Engineer: A methionine, flanked by aromatic side chains and touched by two binder loops, marks this site on a serine/threonine protein kinase from Nocardia stercoris. The binder is a nanobody, numbered sequentially rather than by an antibody scheme.

The target sequence is: MAAAGPAEASTAWGAASVCGSGYWPLDQHSLGISTVYLAYNGSTDCVVNWLDTAHEGQRTFLGADVETAALRQDDYDFYYHYAGPVRLNAPGQCIYWGGMVGTDANHLSGNWQSGASHCN

The starting binder is: EVQLVESGGGLVQPGGSLRLSCAASGFTFNIFSMAWFRQAPGKEREGVSGIRTDRGITYYADSVKGRFTISSDNAKNTVYLQMNSLRPEDTAVYYCARGSKFFLTTLDEEDYDYWGKGTLVTVSS

The predicted pose of the binder on its target:
């Protein structure tokens, strides 16, 4: 399916679509030139870190992460659009979610990880 | 440029205490694990303790558990190693190291990519 273009893909619903069928947006956090989106499908949390319109298409260091006390999924590399999706099934557990963006791992222009959140 | 600068080494009697510091610069501190390694004369370098600076999660070699405490001050980009109940076998050059992967929790030397020059700790009776 070629439903999402870059502009609508850099949105909460674009990120949820990347996460998969049945996901809806839950939260987001801006890193300046990208936005970290959290989506949920009723059982599994999913994170996507997506470049804004001005930077999408430019090779950029991006990371997305989600973790619990015991488990972690992450995706860090150079991308042109977004990092992720990264997913964890964490029923009844709090998660920590976040991302990073920069010119390389040593020169980040944004980084953030949540505190304990979405503890369902 | 990534730099790690250790300080606080010295001569101490058995049973004594010493606090090492590692000042870090040139990278985003709060997403990397930091660790202390040590190398005694004629021995291979070994892991001592590490910390995930983002959440303050600590880990230790069995030989130092209960005696050593690692901590960080993220506002100062600094890692500390509080060494208590020191023994002659703790004599070594202590190195600060930065993890090569984000959020690392192991003390495997090959998982660390930047190293300080080390600070000498001598425990002598």
């Amino acid at each position: 399916m070629a439903a999402a273009g870059p502009a609508e893909a850099s949105t909460a619903w674009g990120a949820a679509s990347v996460c998969g069928s049945g996901y809806w947006p839950l939260d987001q956090h801006s890193l300046g030139i990208s936005t970290v989106y959290l989506a949920y499908n009723g059982s599994t949390d999913c994170v996507v870190n997506w470049l804004d319109t001005a930077h999408e298409g430019q090779r950029t260091f991006l990371g997305a992460d989600v973790e619990t006390a015991a488990l972690r999924q992450d995706d860090y590399d150079f991308y042109y659009h977004y990092a992720g999706p990264v997913r964890l099934n964490a029923p009844g557990q709090c998660i920590y979610w976040g991302g990073m963006v920069g010119t390389d791992a040593n020169h980040l222009s944004g980084n953030w990880q949540s505190g304990a959140s979405h503890c369902n | 440029e990534v730099q790690l600068v250790e300080s606080g080494g010295g001569l101490v009697q058995p049973g004594g205490s010493l606090r090492l510091s590692c000042a870090a610069s040139g990278f985003t501190f709060n997403i990397f694990s930091m660790a202390w390694f040590r190398q005694a004369p004629g021995k291979e370098r070994e892991g001592v303790s590490g910390i995930r600076t983002d959440r303050g999660i600590t880990y230790y070699a069995d030989s130092v558990k209960g005696r050593f405490t690692i901590s960080s001050d993220n506002a100062k980009n600094t890692v500390y190693l509080q060494m208590n109940s020191l023994r002659p076998e703790d004599t070594a050059v202590y190195y600060c190291a930065r993890g090569s992967k984000f959020f690392l929790t192991t003390l495997d030397e090959e998982d660390y990519d930047y190293w300080g020059k080390g600070t000498l700790v001598t425990v002598s009776s």

Analyst: All the structures and binding effects here come from a model's predictions, not from laboratory measurements.

Engineer: The first binder variant has I to T at position 31, R to K at position 52 and F to Y at position 103. What happens?

Analyst: In CDR1, I31 rests against target M100, L108 and N111. In CDR2, R52 forms a salt bridge with target E67, near the like-charged target R72. In CDR3, F103 meets target R72 and Y76. The variant is predicted to bind far worse. No reliable pose emerges, so the cause is unclear.

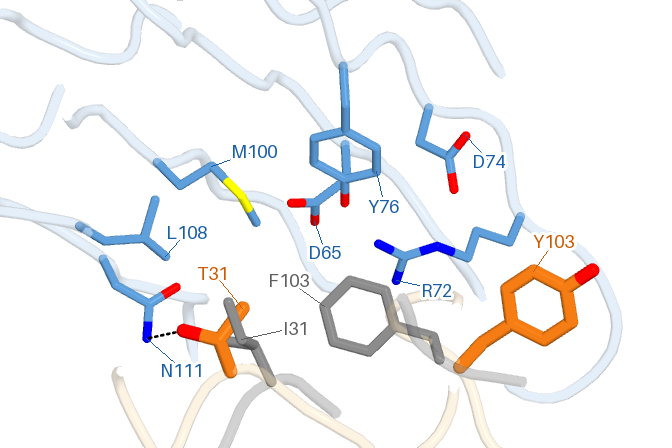
F to Y at position 103 and I to T at position 31, old side chains gray and new orange, with target residues including Y76 and M100 blue. In every panel, a dashed line is a polar contact in that particular model; the discussion ignores those that don't recur across predictions.

Engineer: What about I to V at position 31, T to L at position 53 and F to Y at position 103?

Analyst: I31 and F103 have those same contacts, while T53 has no consistent partner. Predicted binding is far better, and this becomes the parent sequence. V31 keeps isoleucine's contacts, Y103 adds target M100, and L53 remains unengaged. Binder N30 and R52 gain hydrogen bonds to target N111 and Q113, respectively. The loops may fit more snugly, though no single mutation can take the credit.

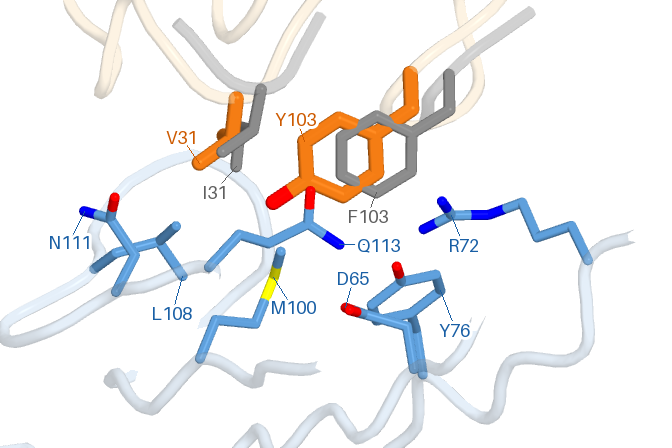
F to Y at position 103 and I to V at position 31, with target R72, Y76, M100 and L108.

Engineer: And R to H at position 55, R to Q at position 98 and F to W at position 102?

Analyst: R55 pairs with target E67 and leans on target Y96, and R98 hydrogen-bonds to target N106. F102 nestles among target F61, Y76, M100 and A105. This variant is predicted to bind far worse and cannot be placed confidently. Lost charges or the bulkier ring could be responsible.

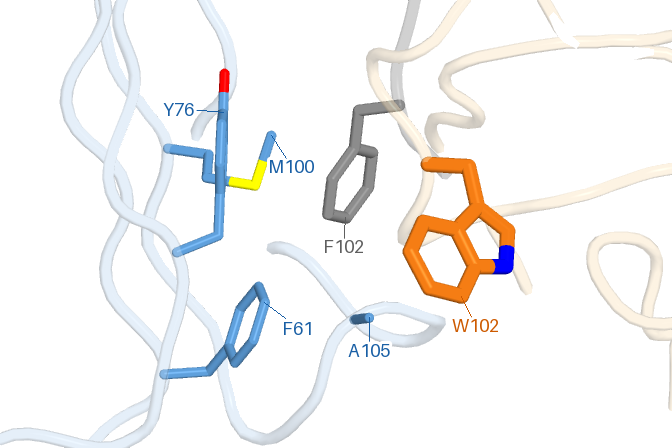
F to W at position 102, with target F61, Y76, M100 and A105.

Engineer: What does F to Y at position 27 do?

Analyst: F27, in CDR1, lies against target N106. Predicted binding is about the same, so the parent sequence stays. Y27 keeps that contact, its hydroxyl apparently adding little, while binder R52 loses its hydrogen bond to target Q113.

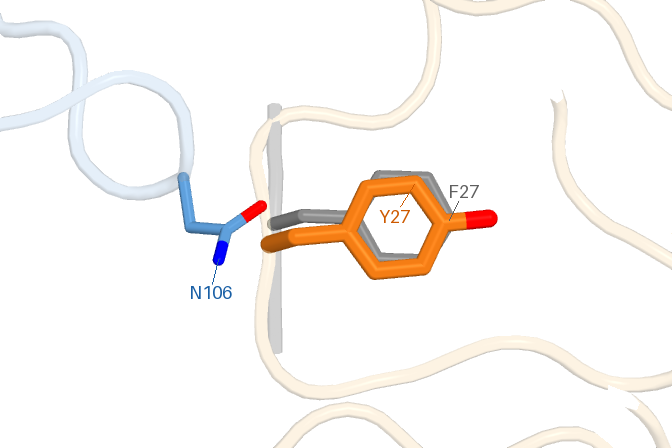
F to Y at position 27, beside target N106.

Engineer: How about R to Y at position 52, R to M at position 55 and Y to F at position 103?

Analyst: Both arginines pair with target E67, and Y103 touches target R72, Y76 and M100. The prediction is far worse binding, with no dependable pose. Removing both salt bridges is a plausible cause, but the mutations cannot be separated.

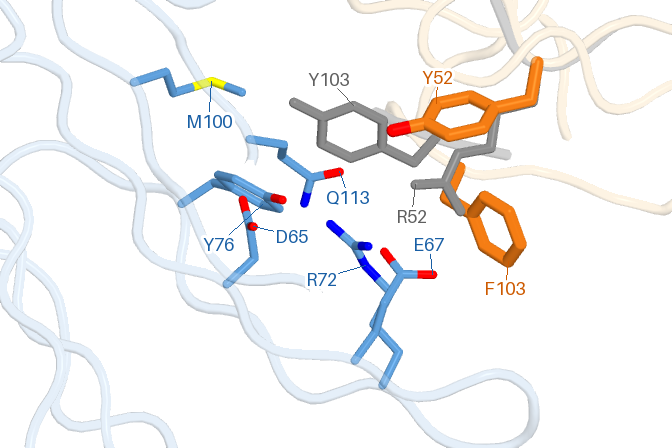
Y to F at position 103 and R to Y at position 52, overlaid on the parent's pose near target E67, R72 and Y76.

Engineer: And D to N at position 54?

Analyst: D54, in CDR2, only grazes target Q113. The variant is predicted to bind better and becomes the parent sequence. N54 hydrogen-bonds to target Q113, and a neutral amide probably suits the neighborhood of the acidic target E67. Binder T28 gains hydrogen bonds to the backbone of target N106, and binder R55 gains one to target Y96, although binder Y103 leaves target Y76.

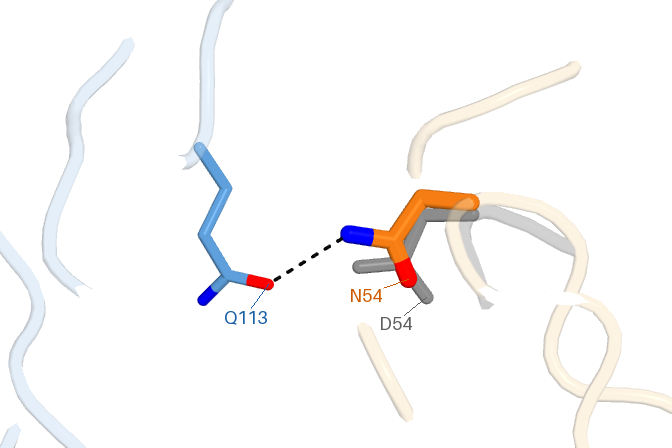
D to N at position 54, beside target Q113.

Engineer: What follows from G to S at position 26, R to H at position 55 and F to L at position 102?

Analyst: G26 brushes target N106 and H107, R55 engages target Y96, and F102 occupies the hydrophobic patch around target M100. Binding is predicted to be far worse, and the binder's placement is uncertain. Leucine may cover that patch less well than a ring, though the other mutations could contribute.

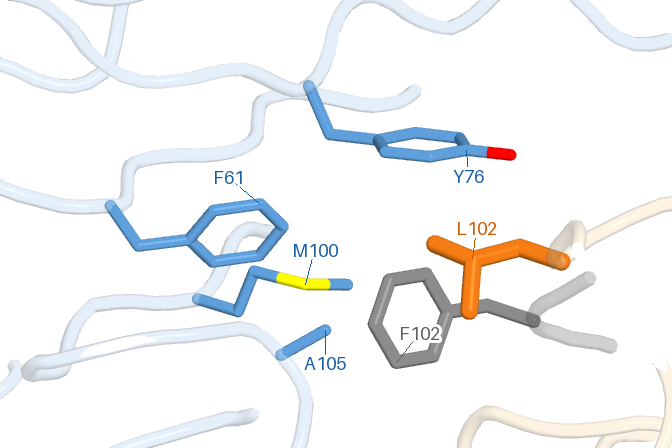
F to L at position 102, with target F61, Y76, M100 and A105.

Engineer: Within CDR1, what about G to I at position 26, F to W at position 27 and F to Q at position 32?

Analyst: All three meet target N106, though G26 and F32 do so only lightly. The variant is predicted to bind far worse. None of the replacements holds a steady contact, and binder T28 loses hydrogen bonds to the backbone of target N106 and L108, while binder Y103 picks up target D74. The added bulk at 26 and 27 may displace CDR1.

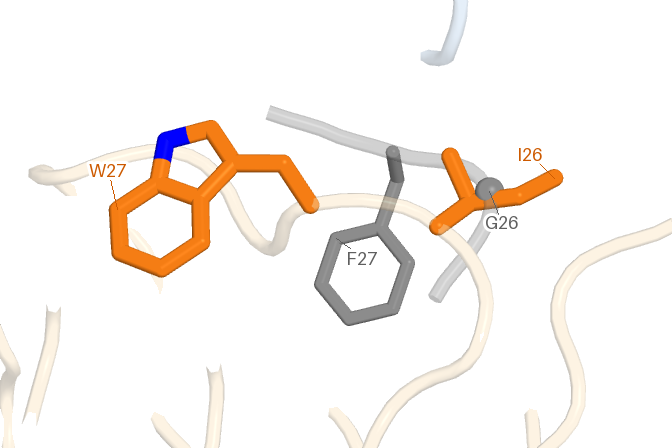
G to I at position 26 and F to W at position 27, with the parent overlaid on the variant's pose.

Engineer: And F to Q at position 32, R to N at position 55 and F to W at position 102?

Analyst: F32 skims target A105 and N106, R55 engages target Y96, and F102 fills its patch. Far worse binding is predicted. Q32 only brushes target A105, and N55 has no stable partner. W102 trades target F61 and A105 for D65 and R72, and hydrogen-bonds to target Y76. Binder V31 and Y103 both lose target M100, suggesting that the larger ring may disturb its neighbors.

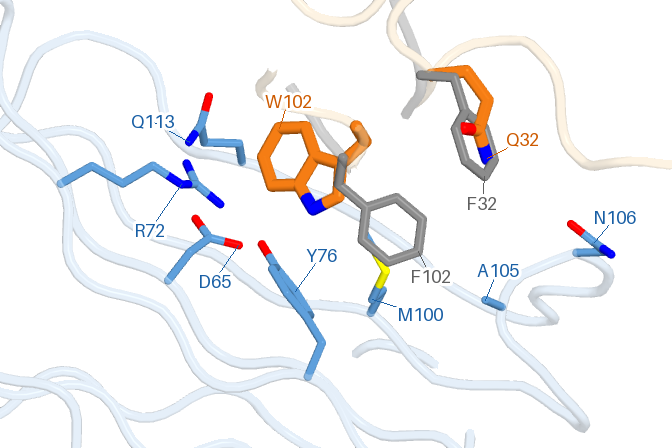
F to W at position 102 and F to Q at position 32, with target Y76, M100 and A105.

Engineer: What of R to K at position 52, F to L at position 102 and Y to A at position 103?

Analyst: R52 links target E67 and Q113, and both rings touch target M100. This one is predicted to bind far worse, without a trustworthy pose. Smaller side chains probably leave hydrophobic surface uncovered, and lysine may not reproduce arginine's hydrogen bonds.

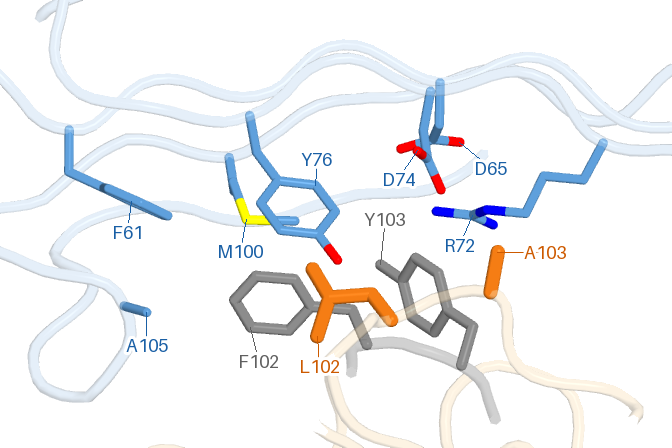
F to L at position 102 and Y to A at position 103, with target F61, R72, Y76 and M100.

Engineer: How does T to V at position 28 fare with F to Y at position 102 and Y to F at position 103?

Analyst: T28 hydrogen-bonds to the backbone of target N106 and L108, F102 sits in its patch, and Y103 meets target R72 and M100. Predicted binding is far worse. Both rings keep their contacts, and Y102 adds a hydrogen bond to the backbone of target A105. V28 retains only packing against target L108, so the missing threonine hydroxyl is a likely cause.

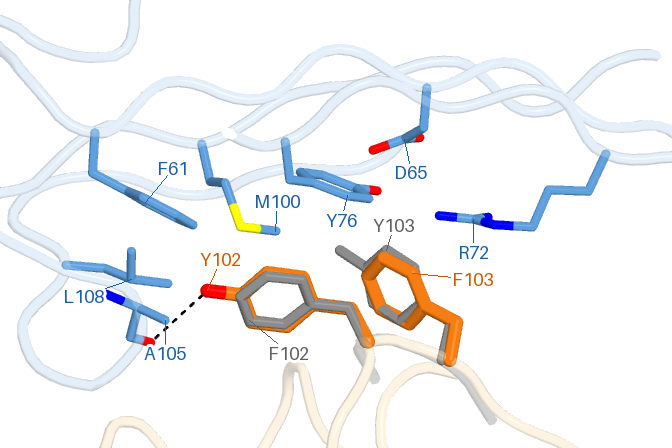
F to Y at position 102 and Y to F at position 103, with target R72, M100 and A105.

Engineer: And R to I at position 55?

Analyst: R55 lies against target Y96 and hydrogen-bonds to it. The variant is predicted to bind worse. I55 makes no lasting contact, perhaps because its short, branched side chain cannot reach that ring.

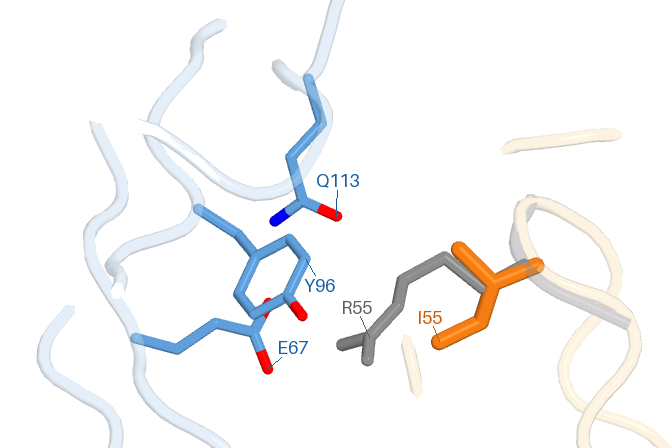
R to I at position 55, with target E67, Y96 and Q113.

Engineer: What about F to D at position 27, T to F at position 28 and N to L at position 54?

Analyst: F27 and T28 hold the stretch around target N106, and N54 hydrogen-bonds to target Q113. The model expects far worse binding and finds no convincing pose. Losing hydrogen-bonding side chains in two loops may explain it.

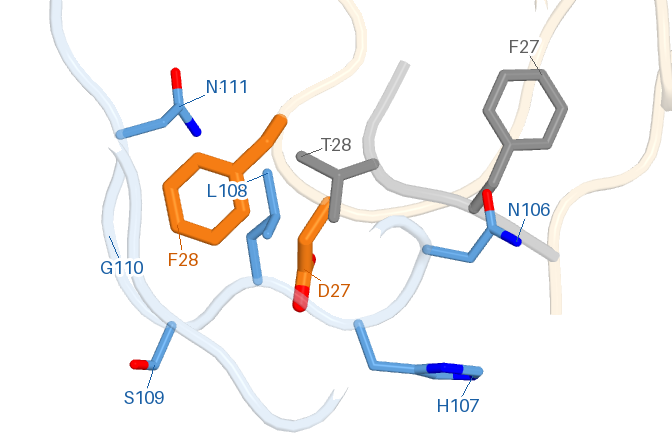
T to F at position 28 and F to D at position 27, along target N106 through N111.

Engineer: What does F to Y at position 102 do alone?

Analyst: F102 contacts target F61, Y76, M100 and A105. This variant is predicted to bind better and becomes the parent sequence. Y102 keeps that packing and hydrogen-bonds to the backbone of target A105, which probably anchors the ring. The earlier combination containing this mutation therefore likely suffers from V28, F103 or both.

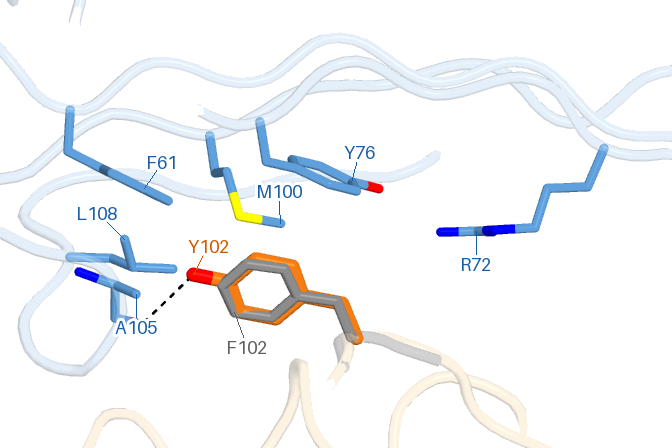
F to Y at position 102, with target F61, Y76, M100 and A105.

Engineer: And R to M at position 55?

Analyst: In this parent sequence, R55 simply rests on target Y96. Predicted binding is essentially unchanged, so arginine stays. M55 makes the same contact, suggesting that reach and flexibility matter more here than charge.

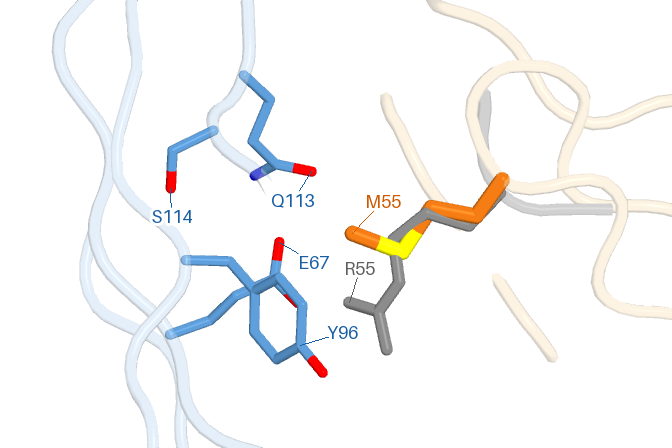
R to M at position 55, with target E67, Y96 and Q113.

Engineer: How about R to V at position 52, R to I at position 98 and Y to R at position 102?

Analyst: R52 engages target E67 and Q113, R98 hydrogen-bonds to target N106, and Y102 fills the hydrophobic patch. The variant is predicted to bind far worse, with no credible placement. It removes polar partners and puts charge at a nonpolar surface, and either could hurt.

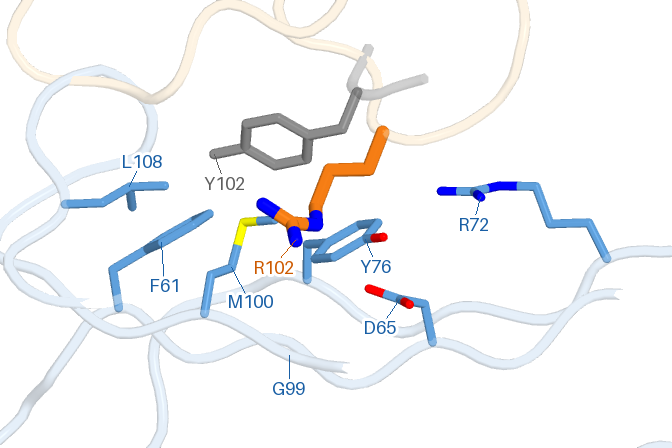
Y to R at position 102, overlaid on the parent's pose near target F61, Y76 and M100.

Engineer: And Y to F at position 102, Y to L at position 103 and Y to E at position 114?

Analyst: Y102 hydrogen-bonds to target A105, Y103 touches target R72 and M100, and Y114, also in CDR3, grazes target N106. Binding is predicted to be far worse. F102 keeps its packing but loses the hydrogen bond, L103 loses target M100, and E114 has no steady partner. These losses may add up.

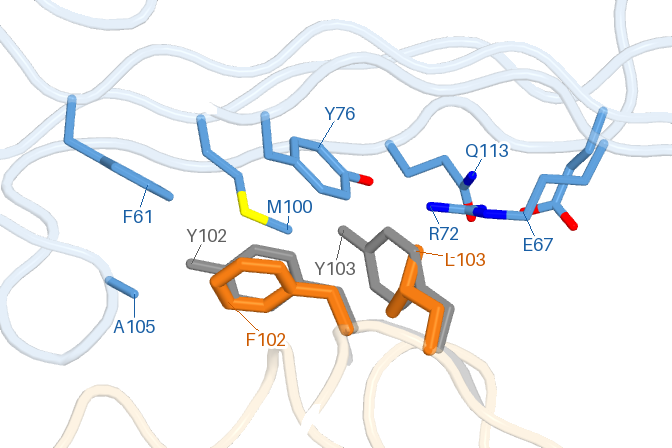
Y to F at position 102 and Y to L at position 103, with target R72, M100 and A105.

Engineer: Which design comes out best overall?

Analyst: The one carrying V31, L53, N54, Y102 and Y103. It is predicted to bind far better than the start, with a confidently modelled interface.

Its sequence is: EVQLVESGGGLVQPGGSLRLSCAASGFTFNVFSMAWFRQAPGKEREGVSGIRLNRGITYYADSVKGRFTISSDNAKNTVYLQMNSLRPEDTAVYYCARGSKYYLTTLDEEDYDYWGKGTLVTVSS

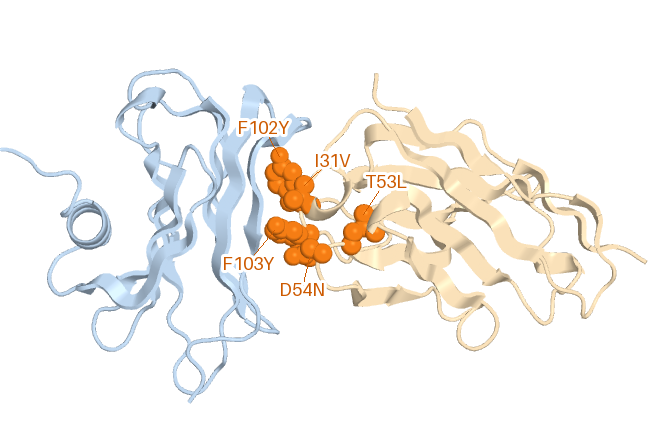
The final complex, target pale blue and binder pale orange, with side chains that differ from the start as orange spheres.

Engineer: What does this target want from a binder?

Analyst: The predictions favor surrounding target M100 with a compact hydrophobic residue at binder position 31 and aromatic rings at 102 and 103. Tyrosine at 102 has the clearest support, combining packing with a hydrogen bond to the target backbone. V31 and Y103 are supported only in combination.

They also favor a polar rim. Binder T28 bonds to the backbone of target N106 and L108, binder F27 and R98 meet target N106, and binder N30 reaches target N111. In CDR2, R52 pairs with target E67, neutral N54 bonds to target Q113, and a long arginine or methionine at 55 reaches target Y96.

They disfavor aspartate at 54 and isoleucine at 55. With less certainty, since those mutations come in groups, they argue against crowding CDR1, replacing T28, R52 or R98, putting tryptophan at 102, or giving up the ring at 102 or 103.